A tryptophan sat on the helical face of this target, a TFIIB zinc-binding protein, near a phenylalanine, a leucine and several valines. A 91-residue helical minibinder was modelled against that face. Every structure here, and every conclusion about binding, was computed rather than measured.

Target: MSDIRLVNVVPIVNGWNDAAKKNLEEAKTLMASGNHLDYNKGVVKESVAKLVSGFADDLMKAPAVDPESRRPVSHWVLQRSVAYCERCRKGYRITNGGANVLTFSYCPNCGAKMEDNNA

Starting binder: NEALGRAAARVLQRREVRRLGTRYLRILLAADDDEDEEEEERARRELIRVGARALRREGASREEAVDVVEMFAENLYEFAREQRRRARRRR

Co-folded model of the target and the binder:
Amino acid sequence: MSDIRLVNVVPIVNGWNDAAKKNLEEAKTLMASGNHLDYNKGVVKESVAKLVSGFADDLMKAPAVDPESRRPVSHWVLQRSVAYCERCRKGYRITNGGANVLTFSYCPNCGAKMEDNNA
Amino acid sequence: NEALGRAAARVLQRREVRRLGTRYLRILLAADDDEDEEEEERARRELIRVGARALRREGASREEAVDVVEMFAENLYEFAREQRRRARRRR
Repeated sequence: MSDIRLVNVVPIVNGWNDAAKKNLEEAKTLMASGNHLDYNKGVVKESVAKLVSGFADDLMKAPAVDPESRRPVSHWVLQRSVAYCERCRKGYRITNGGANVLTFSYCPNCGAKMEDNNA
Repeated sequence: NEALGRAAARVLQRREVRRLGTRYLRILLAADDDEDEEEEERARRELIRVGARALRREGASREEAVDVVEMFAENLYEFAREQRRRARRRR
């Protein structure tokens, strides 16, 4: 599969950090054994855990794909007493004293971000 | 030998070695197909070459130095393999 996929990395990062914690616990056991070969294995496991934790931190710092940045953009089009979303063409009567879709940040029908024509 | 363990702790935390280890790990974790095998092998060899050279500068024999960094690389490989298995089960 060569398609680009967007994923929530938090469960992945949590799994990596859990594995790093497990490696650290194993390292403590190996380094406490009194055997120099086990000590060297423990040092390696500890180093792996630190590297994995650092990689997890770096992944969390990478520029995220903001789902909001992929949200379609539209604007309201007024025709008499009806406001239409330019993108999906859904219309809403504008009412006095209550909800007015012109003040909405998002189209209630298609979810597009509603912006001013001069924005 | 405790001296080897202490040297390994220092060397495996050096920026140069950590960067190569992270590069290897990134390739291993990103490998959803087998076409990256050559890049993976190059990254592993470079990690071992640079890490072992650093350990030899700390006084380790050639064999000791290679063994430690090969163990480090193998542990990175096994970690990534386990994470790929987990990812397959989630499909």

The binder's helix 1 lay along target Asn40, Val44 and Ser47, helix 2 covered Trp16, Leu51 and Phe55, and helix 4 ran from Lys41 across to Trp16. Each mutant was built from the best design so far, the incumbent, and compared with it. Mutations always refer to the binder.

With Arg42→Glu applied, predicted binding was maintained. This helix 3 position had no steady contact with the target under either charge, which probably explained the indifference. The starting design remained the incumbent.

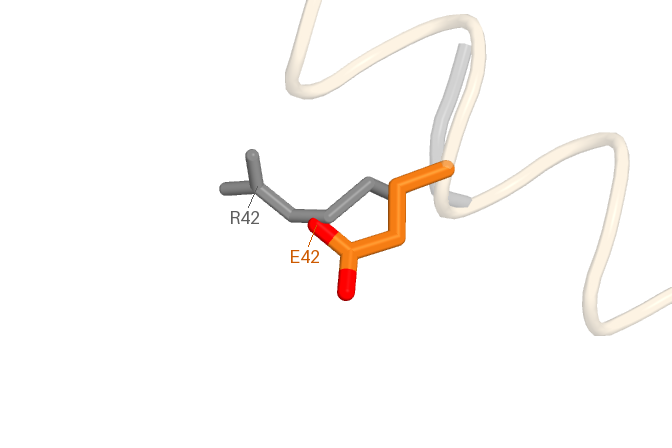
Arg42→Glu, with the old side chain gray and the new one orange; target residues, blue in these close-ups, were too distant to draw. The close-ups each come from a single predicted structure, whose polar contacts are dashed; the text goes by what most predictions agree on, which may be fewer bonds.

Put simply, Leu12→Phe with Phe79→Val made the binder stick more tightly in the prediction, and this mutant became the incumbent. On helix 1, Phe12 kept leucine's contact with target Ser47 but not Val44. On helix 4, Val79 kept target Trp16 while giving up Ala19 and Val52. Meanwhile, binder Leu25 traded Leu51 for Trp16, Asn75 reached Val48, Met71 left Lys41, and Gln83 hydrogen-bonded to the backbone of target Gly15. The smaller valine may have let its neighbors settle around Trp16, but neither mutation was tested alone.

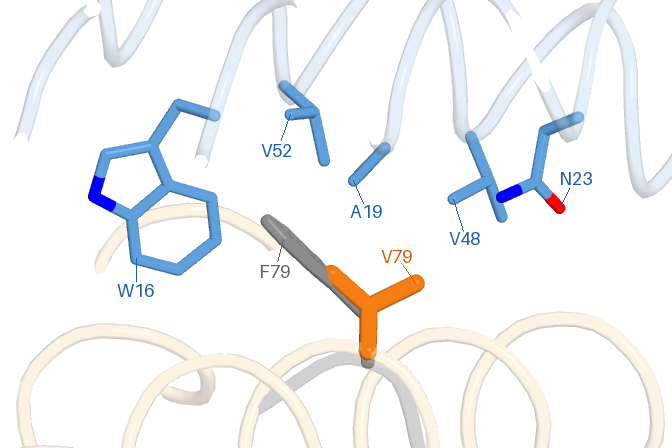
Phe79→Val beside target Trp16, Ala19, Val48 and Val52.

Arg91→Gln seemed to leave predicted affinity intact. Neither side chain made a steady target contact from the binder's C-terminus, so the charge there apparently mattered little. The incumbent stayed.

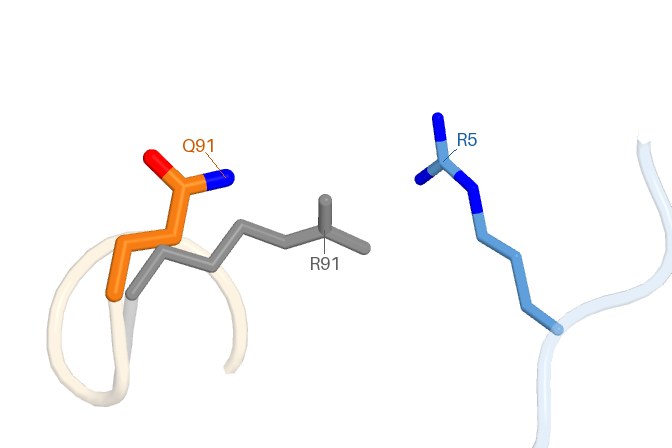
Arg91→Gln near target Arg5.

With Arg6→Lys applied, modelled binding was likewise maintained, and the mutation was not kept. Both residues only grazed target Tyr39 from helix 1, and the swap preserved the positive charge.

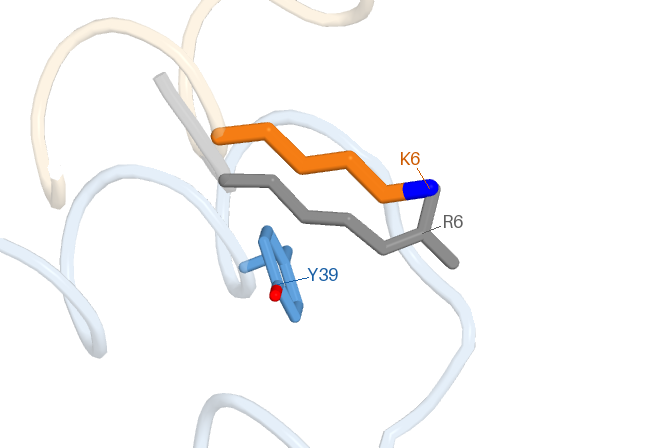
Arg6→Lys beside target Tyr39.

Together, Gly5→Ile, Ala8→Glu, Phe12→Met and Val79→Ala made the binder stick far less tightly in the prediction, and were discarded. The mutant could not be placed confidently, so its contacts were unknown. In the incumbent, Gly5 had skimmed target Tyr39, Asn40 and Val43, and Ala8 had skimmed Val43. Added bulk and charge might have crowded that close approach, while the other mutations might have weakened packing on Ser47 and Trp16.

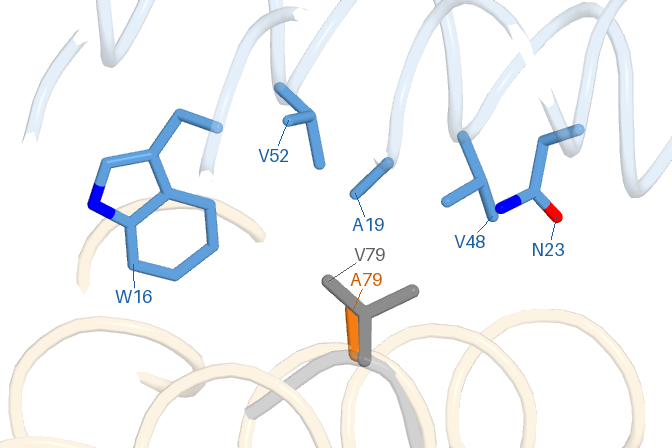
Val79→Ala, laid onto the earlier design's pose, with target Trp16, Ala19, Val48 and Val52.

Arg18→Glu, Asn75→His, Leu76→Tyr and Arg91→Ile seemed to diminish predicted affinity severely, and the incumbent stood. Again, no reliable pose emerged. Binder Asn75 and Leu76 had both rested against target Val48, where two rings might have been hard to accommodate. Arg18 had only brushed Leu51, and Arg91 had lacked a steady partner. That made the helix 4 pair the natural suspects, though nothing isolated them.

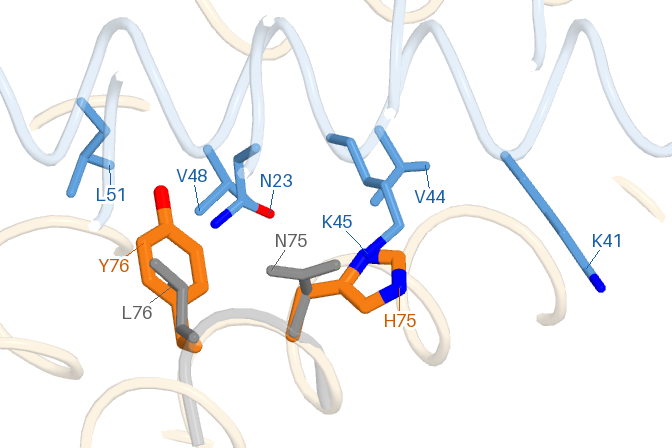
Asn75→His and Leu76→Tyr, laid onto the earlier design's pose, near target Val44, Lys45, Val48 and Leu51.

With Leu29→Trp applied, predicted binding was enhanced, giving a new incumbent. Leucine on helix 2 had packed against target Trp16 and Phe55, and the broader indole kept both while extending to Ile12. Binder Leu25 gained Leu51 and Val52, and Arg18 settled onto Leu51, although Arg26 loosened from Phe55. The gain belonged to this mutation, but it could have come from the ring itself or from helix 2 seating differently.

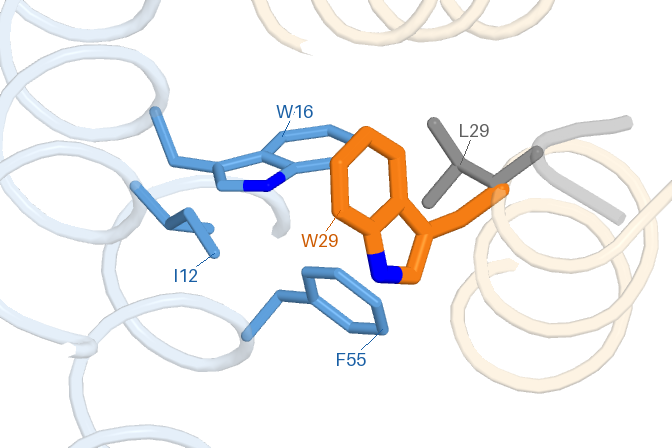
Leu29→Trp among target Ile12, Trp16 and Phe55.

Put simply, Arg26→Trp was predicted to make the binder stick just as before, and it was not kept. Arginine had only brushed target Phe55, whereas tryptophan packed against Phe55 and Leu59. On helix 4, however, Met71 lost Lys41, Val79 lost Val52, and Asn75 moved its hydrogen bond from Lys45 to Asn23. More nonpolar contact at this edge brought no net benefit.

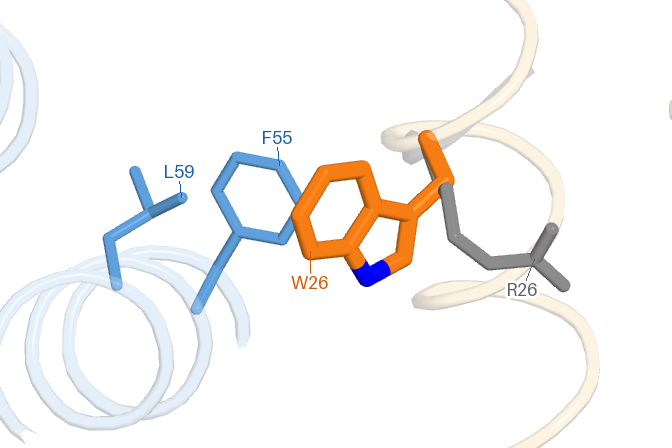
Arg26→Trp beside target Phe55 and Leu59.

Arg90→Lys seemed to leave modelled affinity intact, so the incumbent stayed. Arginine at the end of helix 4 had lain against target Pro11, while lysine found no steady partner. That particular contact appeared dispensable.

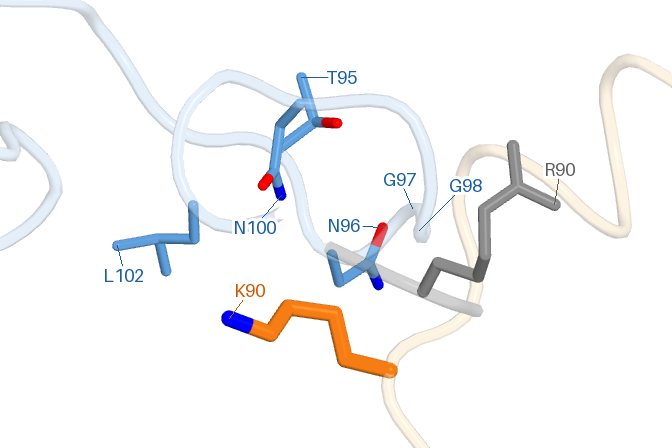
Arg90→Lys, with the old binder laid onto the new pose, near target Thr95, Asn96, Gly97, Gly98, Asn100 and Leu102.

With Trp29→Asn applied, predicted binding was about maintained, and tryptophan stayed in the incumbent. Asparagine still lay against target Trp16 and Phe55 but no longer reached Ile12. Since a small polar residue did about as well, neither bulk nor the Ile12 contact adequately explained tryptophan's earlier advantage over leucine.

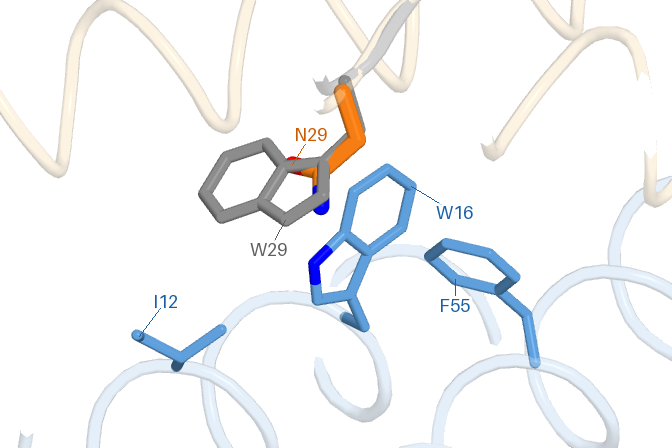
Trp29→Asn with target Ile12, Trp16 and Phe55.

The combination of Phe12→Trp, Arg18→Lys, Phe72→Tyr and Arg86→Phe made the binder stick less tightly in the model, and was dropped. Binder Trp12 added target Val44 to Ser47, and Lys18 kept Leu51. On helix 4, though, Tyr72 held Val44 and Val48 while losing Ser47 and Leu51, and Phe86 replaced a salt bridge to Asp18 with a glancing touch on Pro11. Binder Leu25 also lost Leu51, Val79 lost Val52, and Asn75 switched from Lys45 to Asn23. A hydroxyl on a largely nonpolar patch and the missing charge pair were both plausible costs.

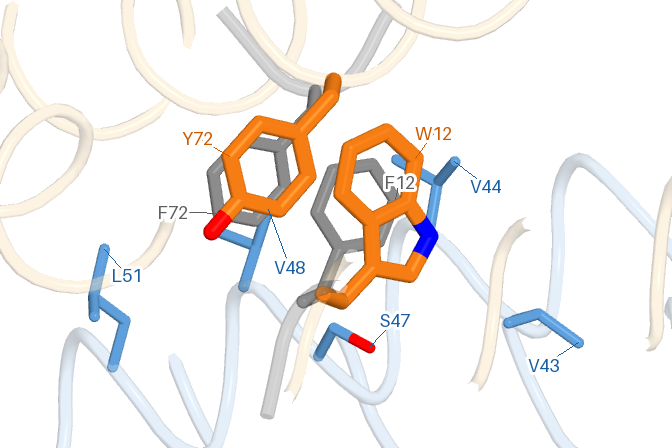
Phe72→Tyr and Phe12→Trp against target Val43, Val44, Ser47, Val48 and Leu51.

Leu4→Val seemed to leave predicted affinity intact, and was not adopted. Either residue just skimmed target Asn40 from helix 1. Binder Trp29 slipped off Phe55 and Met71 off Lys41, without evident cost.

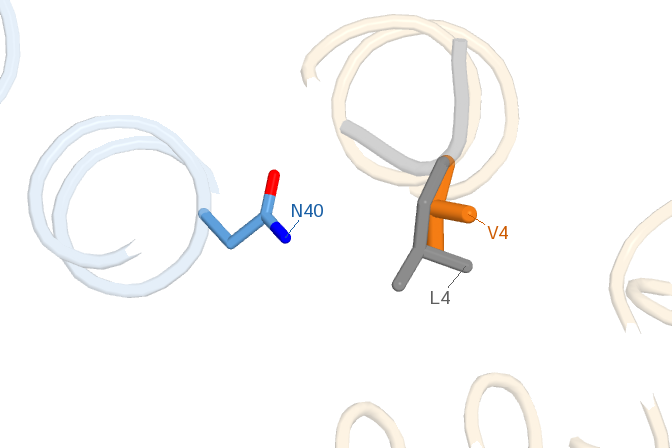
Leu4→Val near target Asn40.

With Asn1→Ile, Ala9→Ser, Leu25→Ala and Phe72→Met applied, predicted binding was reduced, and the incumbent held. Binder Leu25 had packed against target Trp16, Leu51, Val52 and Phe55, but alanine made no steady contact. Met72 only grazed Val44, Val48 and Leu51, which phenylalanine had covered along with Ser47. Ile1 lost a backbone hydrogen bond to His36, while Ser9 remained marginal at Val43. Among other shifts, binder Arg18 left Leu51 and Arg26 regained Phe55. Thinner packing at positions 25 and 72 was the likeliest cause, though their shares could not be separated.

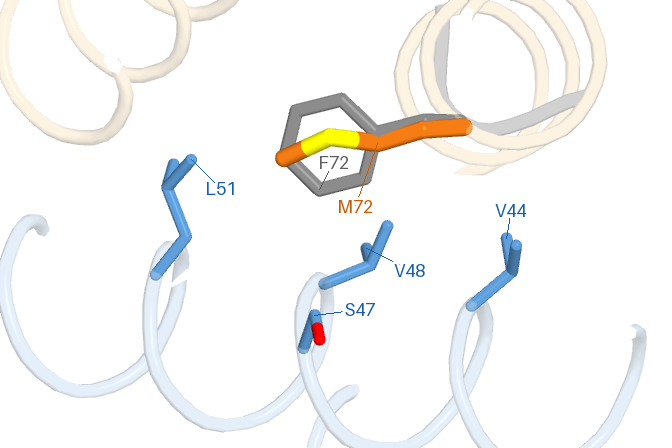
Phe72→Met over target Val44, Ser47, Val48 and Leu51.

Put simply, Ala9→Met left the binder sticking just as before in the prediction. The longer side chain on helix 1 turned a light touch on target Val43 into real packing, but this apparently added little, and it was not kept.

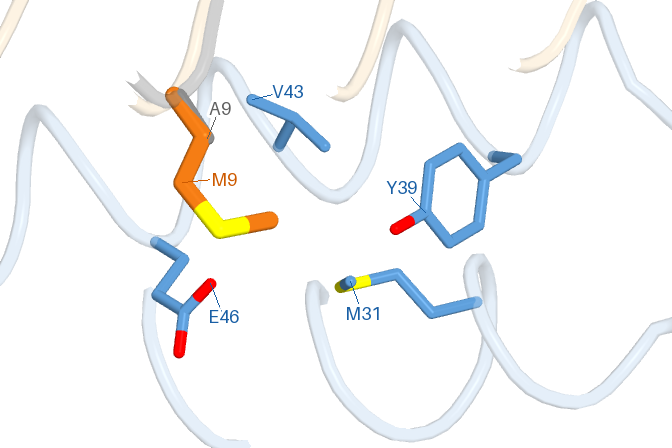
Ala9→Met near target Met31, Tyr39, Val43 and Glu46.

Glu2→His, Leu76→Ile, Arg90→Leu and Arg91→Gln seemed to enhance predicted affinity, and all were carried into a new incumbent. Glu2 had only brushed target Tyr39, whereas histidine packed against His36 and Tyr39, a suitable setting for a flat ring. Ile76 kept Val48 and Leu51, Leu90 offered Pro11 a wholly nonpolar side chain, and Gln91 grazed Arg5. Elsewhere, binder Arg26 regained Phe55, Met71 moved from Lys41 to Asn40, Asn75 switched its hydrogen bond from Lys45 to Asn23, and Val79 lost Val52. His2 showed the clearest local change and Arg91→Gln had earlier been neutral alone, but the credit belonged to the set.

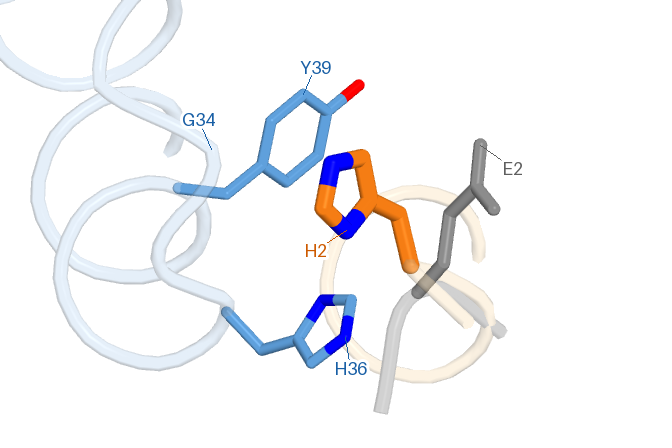
Glu2→His beside target Gly34, His36 and Tyr39.

With His2→Pro, Gly5→Ser, Trp29→Leu and Asn75→His applied, predicted binding was greatly reduced, and the mutant was set aside. Pro2 lost target His36 and Tyr39, Leu29 lost Ile12, and binder Phe72 came off Leu51. Yet Ser5 packed on Tyr39 and hydrogen-bonded to Asn40, as glycine's backbone had, while His75 kept Asn23 and Val48 and added Val44 and Lys45. Returning to leucine undid an earlier gain, and the larger residues at 5 and 75 may have strained the fit. The contacts alone did not account for so large a drop.

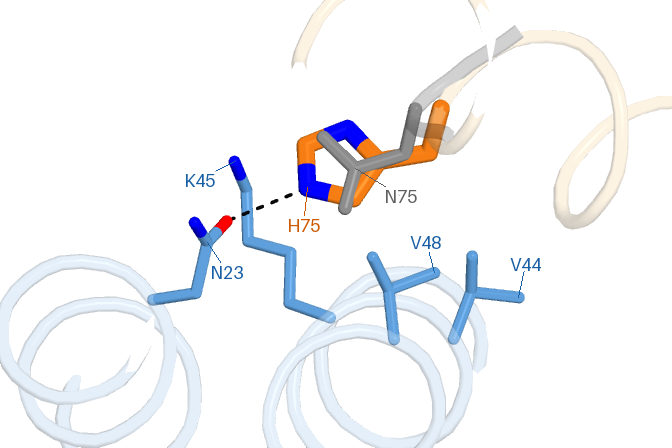
Asn75→His among target Asn23, Val44, Lys45 and Val48.

Put simply, Leu25→Gln was expected to make the binder stick just as before, and leucine was retained. Glutamine kept target Trp16 and Phe55 but lost Val52, while binder Ala87 picked up Ile12. Given alanine's earlier loss of contact, reach may have mattered more here than a purely nonpolar side chain.

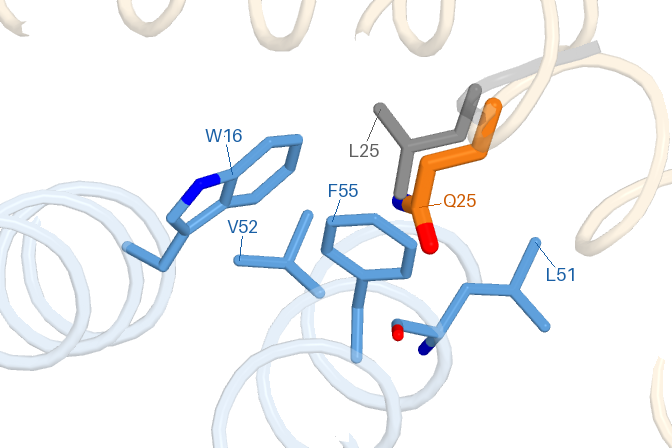
Leu25→Gln with target Trp16, Leu51, Val52 and Phe55.

The best design overall carried Glu2→His, Leu12→Phe, Leu29→Trp, Leu76→Ile, Phe79→Val, Arg90→Leu and Arg91→Gln. It was predicted to bind far better than the start, with a confidently modelled interface.

Final binder: NHALGRAAARVFQRREVRRLGTRYLRILWAADDDEDEEEEERARRELIRVGARALRREGASREEAVDVVEMFAENIYEVAREQRRRARRLQ

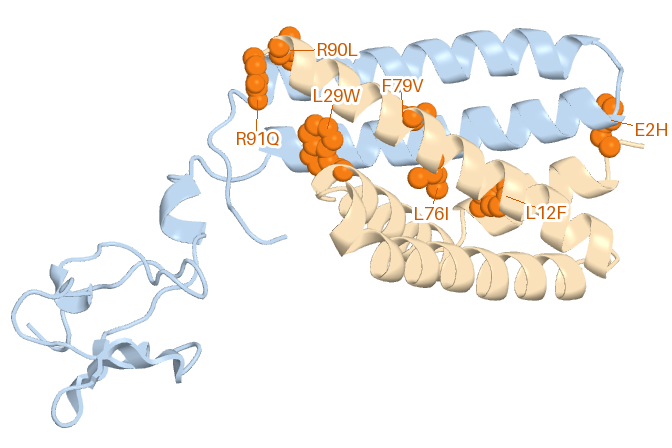
The whole final complex, with the target pale blue, the binder pale orange and side chains that differed from the start as orange spheres.

The predictions favored a binder that covered two adjoining target patches. Over Val44, Ser47, Val48 and Leu51, they favored phenylalanine at binder position 72, flanked by Phe12, Met71 and an aliphatic residue at 76. Around target Trp16 and Phe55, they favored leucine or the similarly sized glutamine at 25, a compact valine at 79, and tryptophan over leucine at 29, although asparagine there did about as well. Hydrogen bonds bordered this core, from binder Gly5 to Asn40, Asn75 to Asn23, Gln83 to the Gly15 and Trp16 backbone, and Arg86 to the Pro11 backbone. At the ends, the best design set His2 against target His36 and Tyr39, and Leu90 against Pro11.

The changes to avoid were less certain, because each appeared only in combinations. Both mutants that replaced Phe72 had weaker predicted binding, as did the one that cut position 25 to alanine, and every mutant that enlarged Gly5 or put histidine at 75 fared far worse. Extra bulk at binder positions 9 and 26 and single swaps at 4, 6 and 42 offered no predicted gain.